# Refining an antibody Fv against an MGMT family protein

The target is an MGMT family protein, or one domain of it, from a Candidatus Pacearchaeota archaeon: MELKQKIYSKLKQVPKGKVITYKELAKSVDSKAYRFVGQCMAQNTNLENIPCYKVVKSDGQIGEYSGREGVKGKIKLLERDGVKIIDGKVDLEKFGWSFR

The starting design pairs heavy and light variable domains: VH: QVQLVQSGAEVQKPGASVKVSCKASGYTSTSVFINWVRQATGQGLEWMGWMVLQHPLKGYAQKFQGRVTLTRNTSISTAYMELTSLRSEDTAVYYCATETWDRPTVDTYFDYWGQGTLVTVSS VL: DIQLTQSPSSLSASVGDSVTITCRASQGIGNYLAWYQQRPGKVPEVLIYAASRLHSGVPSRFSGSGSGTDFTLTISSLQPEDVATYYCQKSKNDDDTFGQGTRLEIK

In silico complex, binder last:
């Protein structure tokens, strides 16, 4: 299984109402290639089934989104799922996900 | 329920700037999206950009990048649109509008509009 | 950027007619399209969103169809109060571009 497909498979396991950082997602597939994780999110052609809107920066900042409406759509999708955003950031203590 | 009340009409000279306010009330959402749209007399609707009252996130239409600045004062629920280097072609009614989306599908549309602010640019 | 082109730019029809207005996107936008009615002297009001979903309170004589690049708004059994300019709007990406508008008049 290619690393890209492993990243997408892990991302699908992040529960509704949770987010994951680029760093945590990379760690979940035994990688330190955080930039590659970002590229995988930008290249996602299956936005309905691979929830890249759940991926945030290490300080909780929302970051970019390649899907519908860009960053505006990312905010809407996160709020749809019950993730609270304050001043452009998600509280990783409340909403952060780590595997294991 | 949601109401948007805009500042009054403005008359400006070419090269000047204008700042239009949009005060929101009656909302319960923690992310109130404010869009700015203008309409010259007898012309169509022209989208200028978006902002959020409660977040420092915003975006601009390509045509207005560098001339428009969107700001907010969240404590008084007010959005601002500033347009600089005014030309006669900027004479228009300027609207603010909120957007709503269906919760499950995130299908979006503009539901509440301010009354409009006429900005006239003449020498 | 994605451009929206409406056709026709204006039309004139009689009460009871069925009219169709089209909107063409320069790139595919899925179903991320809304239709607005702006009556003379009024602010725009949404009619249709997601290409075909009727907004609450809008008469059922209004309908929308299409996906991708080609969209239509149909007004069946035209009424005097339907005199307005109609705009399509996309919500693809983070900009909300409007078409140039279609002016509808009653004969």
């Amino acid at each position: 299984m290619e690393l890209k497909q492993k990243i997408y498979s892990k991302l699908k396991q992040v529960p509704k109402g949770k987010v994951i950082t680029y760093k945590e997602l990379a760690k979940s597939v035994d990688s330190k290639a955080y930039r590659f994780v970002g590229q995988c999110m930008a290249q996602n052609t299956n936005l309905e089934n691979i929830p890249c809107y759940k991926v945030v920066k290490s300080d909780g900042q929302i970051g970019e989104y390649s899907g519908r409406e860009g960053v505006k759509g990312k905010i809407k999708l996160l709020e749809r799922d019950g993730v609270k955003i304050i001043d452009g950031k998600v509280d990783l203590e409340k909403f952060g996900w780590s595997f294991r | 329920q949601v109401q948007l009340v805009q500042s009054g009409a403005e008359v400006q000279k070419p090269g000047a700037s204008v700042k239009v306010s949009c005060k929101a009330s009656g909302y319960t959402s923690t992310s109130v999206f404010i869009n700015w749209v203008r309409q010259a007399t007898g012309q169509g609707l022209e989208w200028m950009g978006w902002m959020v009252l409660q977040h420092p996130l915003k975006g601009y239409a390509q045509k207005f990048q560098g001339r428009v600045t969107l700001t907010r004062n969240t404590s008084i629920s007010t959005a601002y649109m500033e347009l600089t280097s005014l030309r006669s072609e900027d004479t228009a009614v300027y609207y603010c509008a909120t957007e709503t989306w269906d919760r499950p599908t995130v299908d979006t549309y503009f539901d509440y509009w301010g009354q409009g602010t006429l900005v006239t640019v003449s020498s | 950027d994605i451009q929206l082109t409406q056709s026709p730019s204006s039309l004139s029809a009689s009460v009871g007619d069925s009219v169709t207005i089209t909107c063409r996107a320069s790139q595919g936008i899925g179903n991320y399209l809304a239709w607005y009615q702006q009556r003379p002297g009024k602010v725009p009001e949404v009619l249709i969103y997601a290409a075909s979903r009727l907004h609450s309170g809008v008469p059922s004589r209004f309908s929308g169809s299409g996906s991708g690049t080609d969209f239509t708004l149909t007004i069946s059994s035209l009424q005097p109060e339907d005199v307005a300019t109609y705009y399509c709007q996309k919500s693809k990406n983070d900009d909300d571009t409007f078409g140039q508008g279609t002016r509808l008049e009653i004969k």

All structures and binding effects here come from computation, and none has been measured. Antibody residues carry H: or L:, target residues have no prefix, and numbering is sequential along each chain.

The Fv sits on a target helix and its flanking loops. H:F33, H:W50 and H:W101 cover the helix around V71, K72, I75 and K76. H:E99 forms salt bridges with K72 and K76, L:D96 with K72, and H:D107 with R68. Further along, H:H55 and H:P56 meet the loop carrying I85 and D87. Each mutant is built from, and compared with, the best design so far, called the parent sequence.

1. H:F33L changes a CDR-H1 ring lying against K72, I75 and K76. Once the swap is made, the predicted interaction is roughly preserved, and the parent sequence stays. Leucine loses I75 but still meets both lysines, suggesting that a smaller hydrophobic group can cover their hydrocarbon stems.

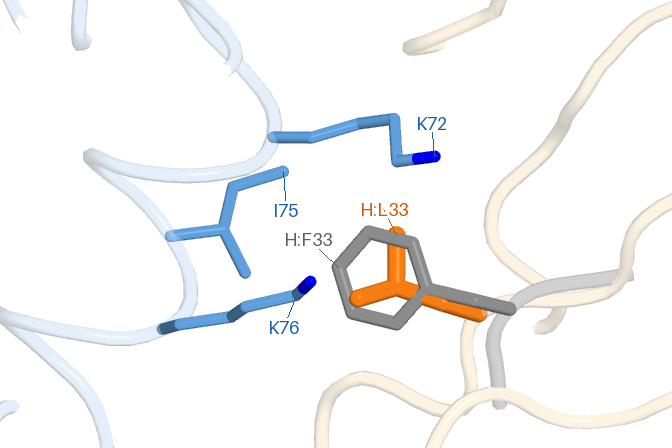
H:F33L beside K72, I75 and K76, with the old side chain gray, the new one orange and target residues blue. Here and below, any dashes link polar atoms that lie close in one sampled model; the discussion ignores those that don't recur across predictions.

2. H:T30N replaces a CDR-H1 threonine that only grazes E79. The swap improves predicted affinity and is carried forward. Asparagine comes lightly against E79, K84 and I85. Its longer polar side chain may suit this charged patch, though such faint contacts explain little.

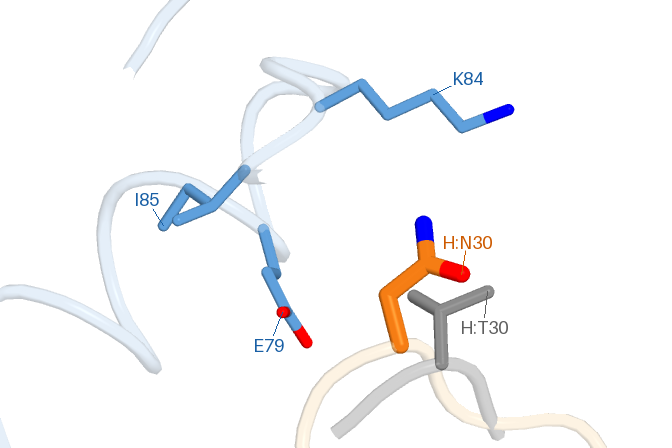
H:T30N with E79, K84 and I85.

3. H:F33R returns to the ring over K72, I75 and K76. Its predicted binding is judged far worse than that of the parent sequence. The mutant cannot be placed reliably on the target. A positive charge between lysines probably brings repulsion that neither phenylalanine nor leucine faces.

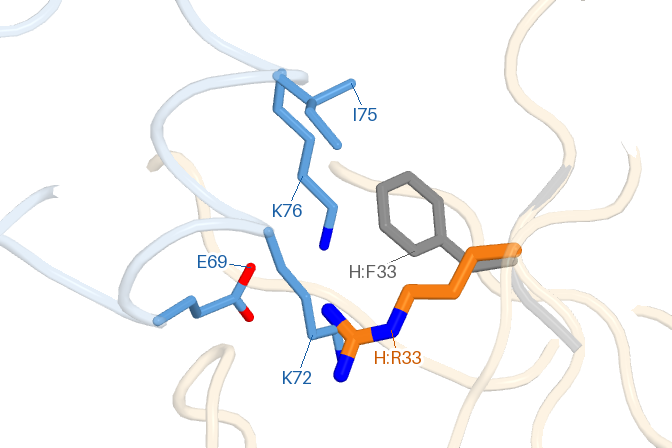
H:F33R laid onto the parent sequence's pose, with E69, K72, I75 and K76.

4. H:N30D/L:S91T alters the asparagine near E79, K84 and I85, along with a CDR-L3 serine that brushes R68 and E69. This mutant is predicted to bind more strongly and becomes the parent sequence. H:D30 forms a salt bridge with K84, despite the like charge of nearby E79. L:T91 remains peripheral, while L:K92 gains a backbone hydrogen bond with E69. The salt bridge is a plausible contributor, but the swaps' effects cannot be separated here.

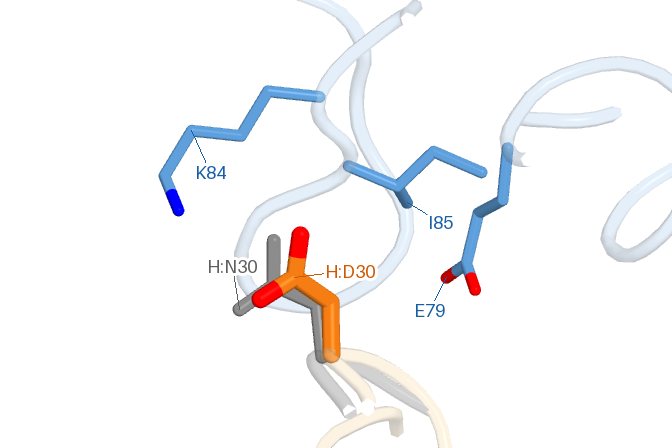
H:N30D with E79, K84 and I85.

5. H:V106R changes a CDR-H3 valine that rests against K76 and L77 and hydrogen-bonds to R68 through its backbone. The mutant is expected to be less able to bind and is set aside. Arginine merely skims E69 and L77, and the neighboring H:D107 loses its salt bridge with R68. A long, positive side chain seems a poor fit in this snug spot among basic residues.

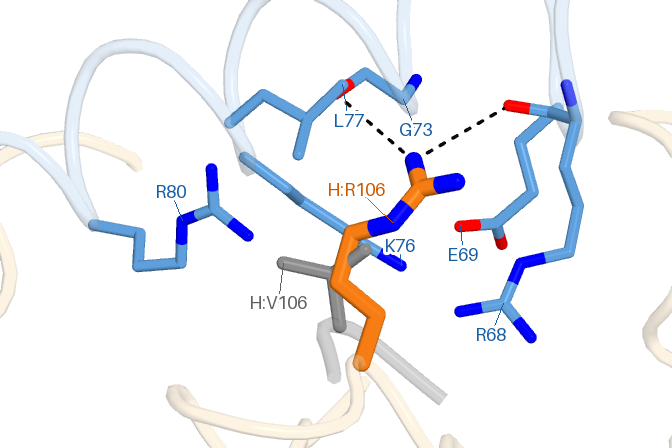
H:V106R with R68, E69, G73, K76, L77 and R80.

6. H:D107V removes the CDR-H3 aspartate paired with R68. With this swap, the modelled interaction is severely undermined. Valine finds no lasting contact, and backbone hydrogen bonds from H:P104 to R80 and from H:T105 and H:V106 to R68 disappear, although L:Y32 gains a hydrogen bond to R68. The charge pair probably anchors the whole loop tip.

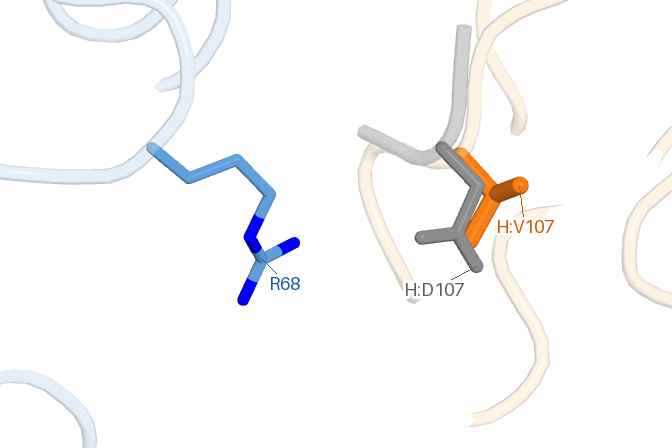
H:D107V with R68.

7. H:P56Y replaces a CDR-H2 proline nestled against D87. The swap weakens predicted affinity and is dropped. Despite its size, tyrosine hardly reaches D87, and some CDR-H3 contacts with R68 and R80 fade. Proline's compact, rigid ring may help hold the loop in a shape that fits.

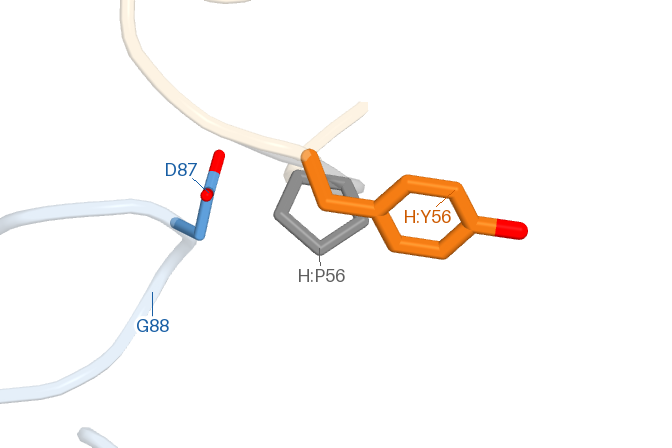
H:P56Y with D87 and G88.

8. H:W101F shrinks the CDR-H3 aromatic group that leans on K76. Its computed binding comes out worse, so tryptophan stays. Phenylalanine still meets K76, and a few contacts appear elsewhere, but H:P104 loses its backbone bond to R80. The broader tryptophan ring may cover the lysine better or brace the loop.

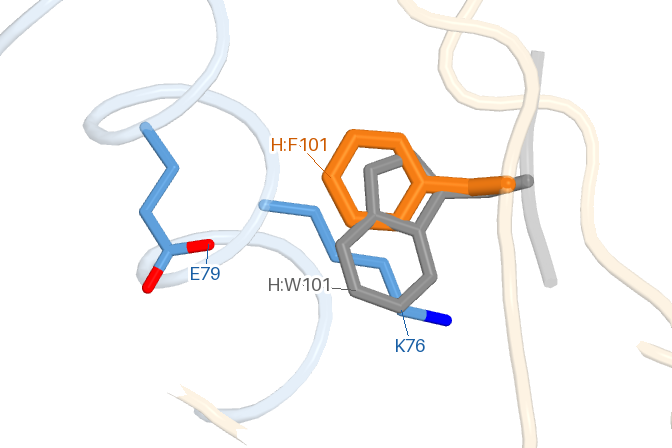
H:W101F with K76 and E79.

9. H:D30R/H:S31T changes both the aspartate bridging to K84 and the serine hydrogen-bonded to E79. This mutant is predicted to bind much more weakly than the parent sequence. H:T31 keeps the E79 bond and adds contact with I75, while H:R30 sets a positive charge against K84. Trading attraction for repulsion is a likely cost, though this pair alone cannot assign the blame.

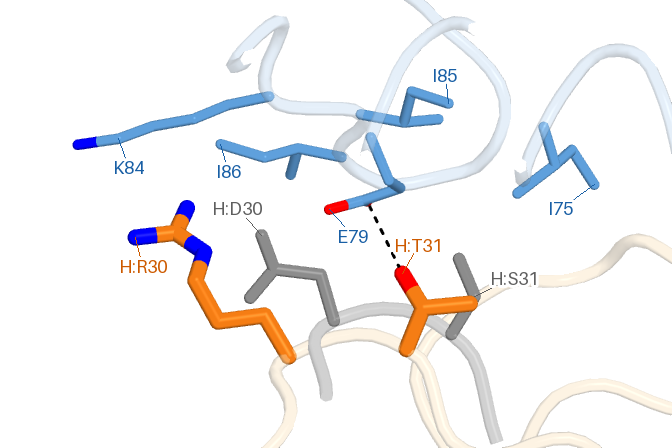
H:D30R/H:S31T with I75, E79, K84, I85 and I86.

10. H:W50Q replaces the CDR-H2 tryptophan covering V71 and K72. The swap is expected to leave the Fv far less able to bind. No dependable bound arrangement emerges, so new contacts cannot be read. Flexible, polar glutamine presumably cannot supply the broad nonpolar face that this end of the helix rests on.

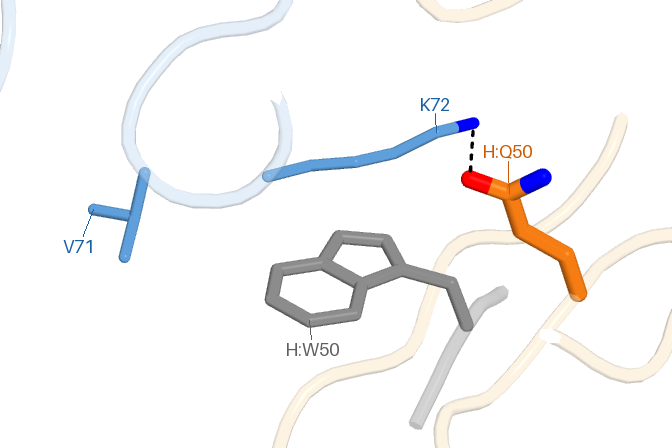
H:W50Q with V71 and K72.

11. H:D30R, this time alone, again replaces the partner of K84. The predicted interaction is weakened, and the parent sequence stands. Arginine lies along K84 but cannot form the salt bridge, which supports a role for the acid. The loss is smaller than in mutant 9, suggesting that H:S31T added to the damage there.

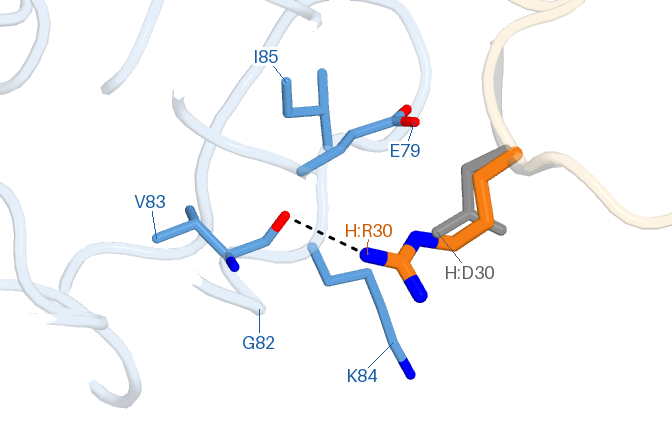
H:D30R with E79, G82, V83, K84 and I85.

12. H:S29K/H:P104L changes a CDR-H1 serine at the fringe of E79 and a CDR-H3 proline whose backbone bonds to R80. Together they leave predicted affinity about as it is, and neither is kept. Lysine makes no persistent contact, while leucine retains the R80 bond, as a main-chain contact would allow. Both sites may be tolerant, though opposing effects could cancel.

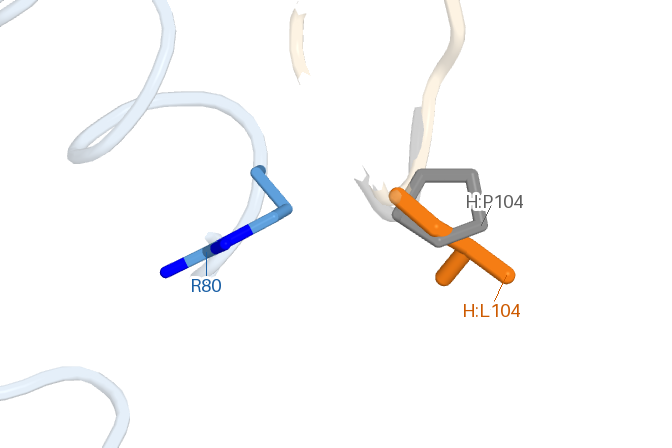
H:P104L with R80.

13. H:H55V replaces a CDR-H2 histidine that fits against I85, I86 and G88 and hydrogen-bonds to the G88 backbone. Its predicted binding is judged worse, and histidine remains. Valine only brushes I85 and G88, and framework residue H:R72 loses its salt bridge with D87. This loop appears to favor a side chain with both reach and hydrogen-bonding ability.

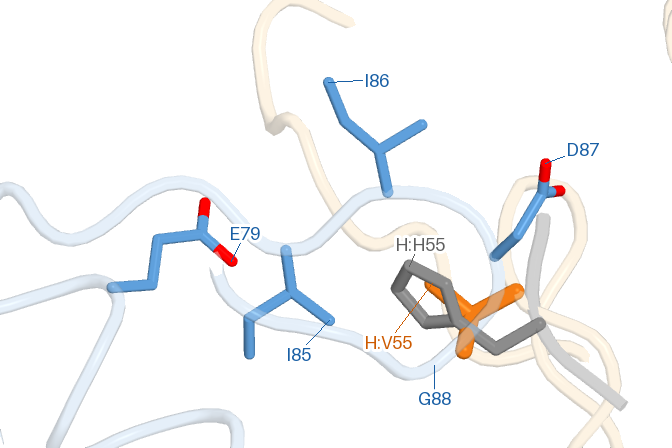
H:H55V with E79, I85, I86, D87 and G88.

14. H:D30H puts an imidazole ring in place of the aspartate paired with K84. This mutant is modelled to bind more weakly and is not retained. Histidine touches K84 without a salt bridge. As with arginine, simple contact seems unable to replace the negative charge.

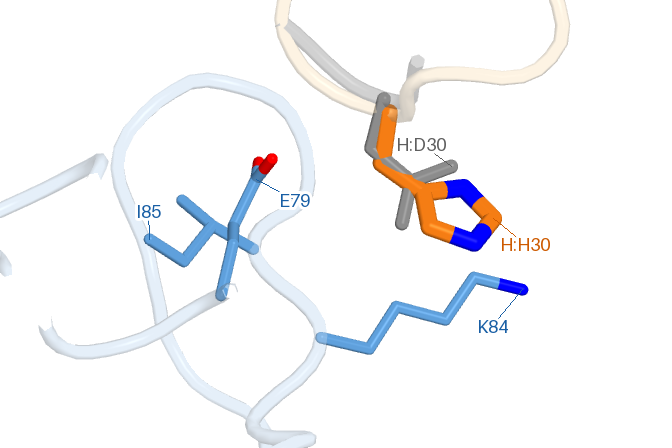
H:D30H with E79, K84 and I85.

15. L:D94V changes a CDR-L3 aspartate that lies against K72 without forming a salt bridge. The mutant is expected to be better able to bind and becomes the parent sequence. Valine keeps that contact and adds a backbone hydrogen bond to K72. With H:E99 and L:D96 already pairing with the lysine, a nonpolar group may suit its stem better, while also removing a negative charge near E69.

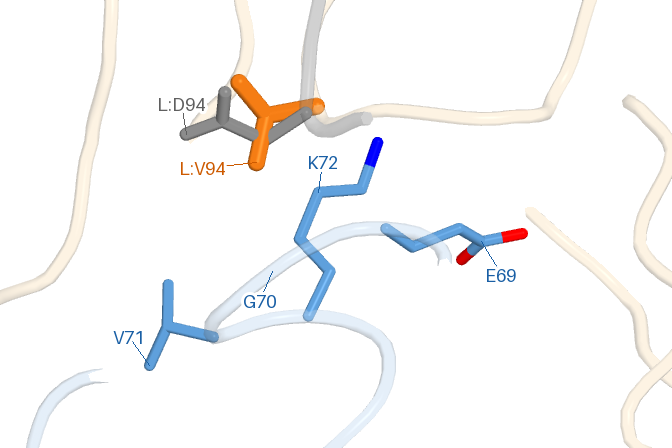
L:D94V with E69, G70, V71 and K72.

The best design overall carries H:T30D/L:S91T/L:D94V. It is predicted to bind far better than the starting design, with moderate confidence in the modelled interface.

Its sequence is: VH: QVQLVQSGAEVQKPGASVKVSCKASGYTSDSVFINWVRQATGQGLEWMGWMVLQHPLKGYAQKFQGRVTLTRNTSISTAYMELTSLRSEDTAVYYCATETWDRPTVDTYFDYWGQGTLVTVSS VL: DIQLTQSPSSLSASVGDSVTITCRASQGIGNYLAWYQQRPGKVPEVLIYAASRLHSGVPSRFSGSGSGTDFTLTISSLQPEDVATYYCQKTKNVDDTFGQGTRLEIK

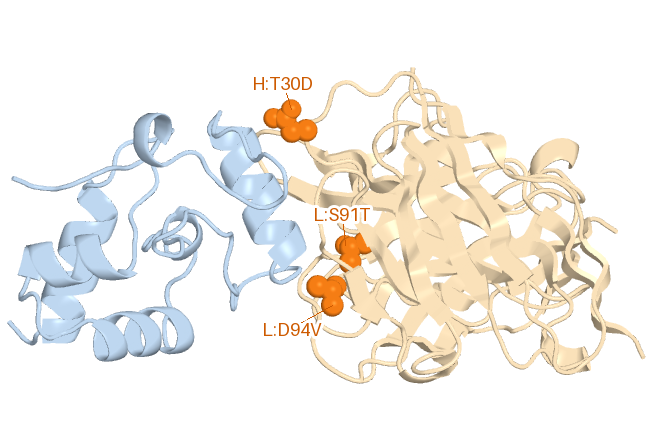
The whole final complex, with the target pale blue, the binder pale orange and side chains that differ from the start as orange spheres.

For this lysine- and arginine-rich site, the predictions favor nonpolar cover over the helix, combined with acids placed where they can pair. The cover comes from tryptophans at H:50 and H:101, phenylalanine or leucine at H:33, and compact valines at H:106 and L:94. The acids are H:D107 for R68 and H:D30 for K84, alongside the untested H:E99 and L:D96 at the helix lysines. Against the I85 to G88 loop, H:H55 and H:P56 are preferred to the alternatives tried.

The predictions argue against arginine at H:30, H:33 or H:106, against shrinking either tryptophan, and against giving up the R68 salt bridge. They also suggest that an acid beside a lysine is not always useful: where it finds no charge partner, as at L:94, a small hydrophobic residue can serve better.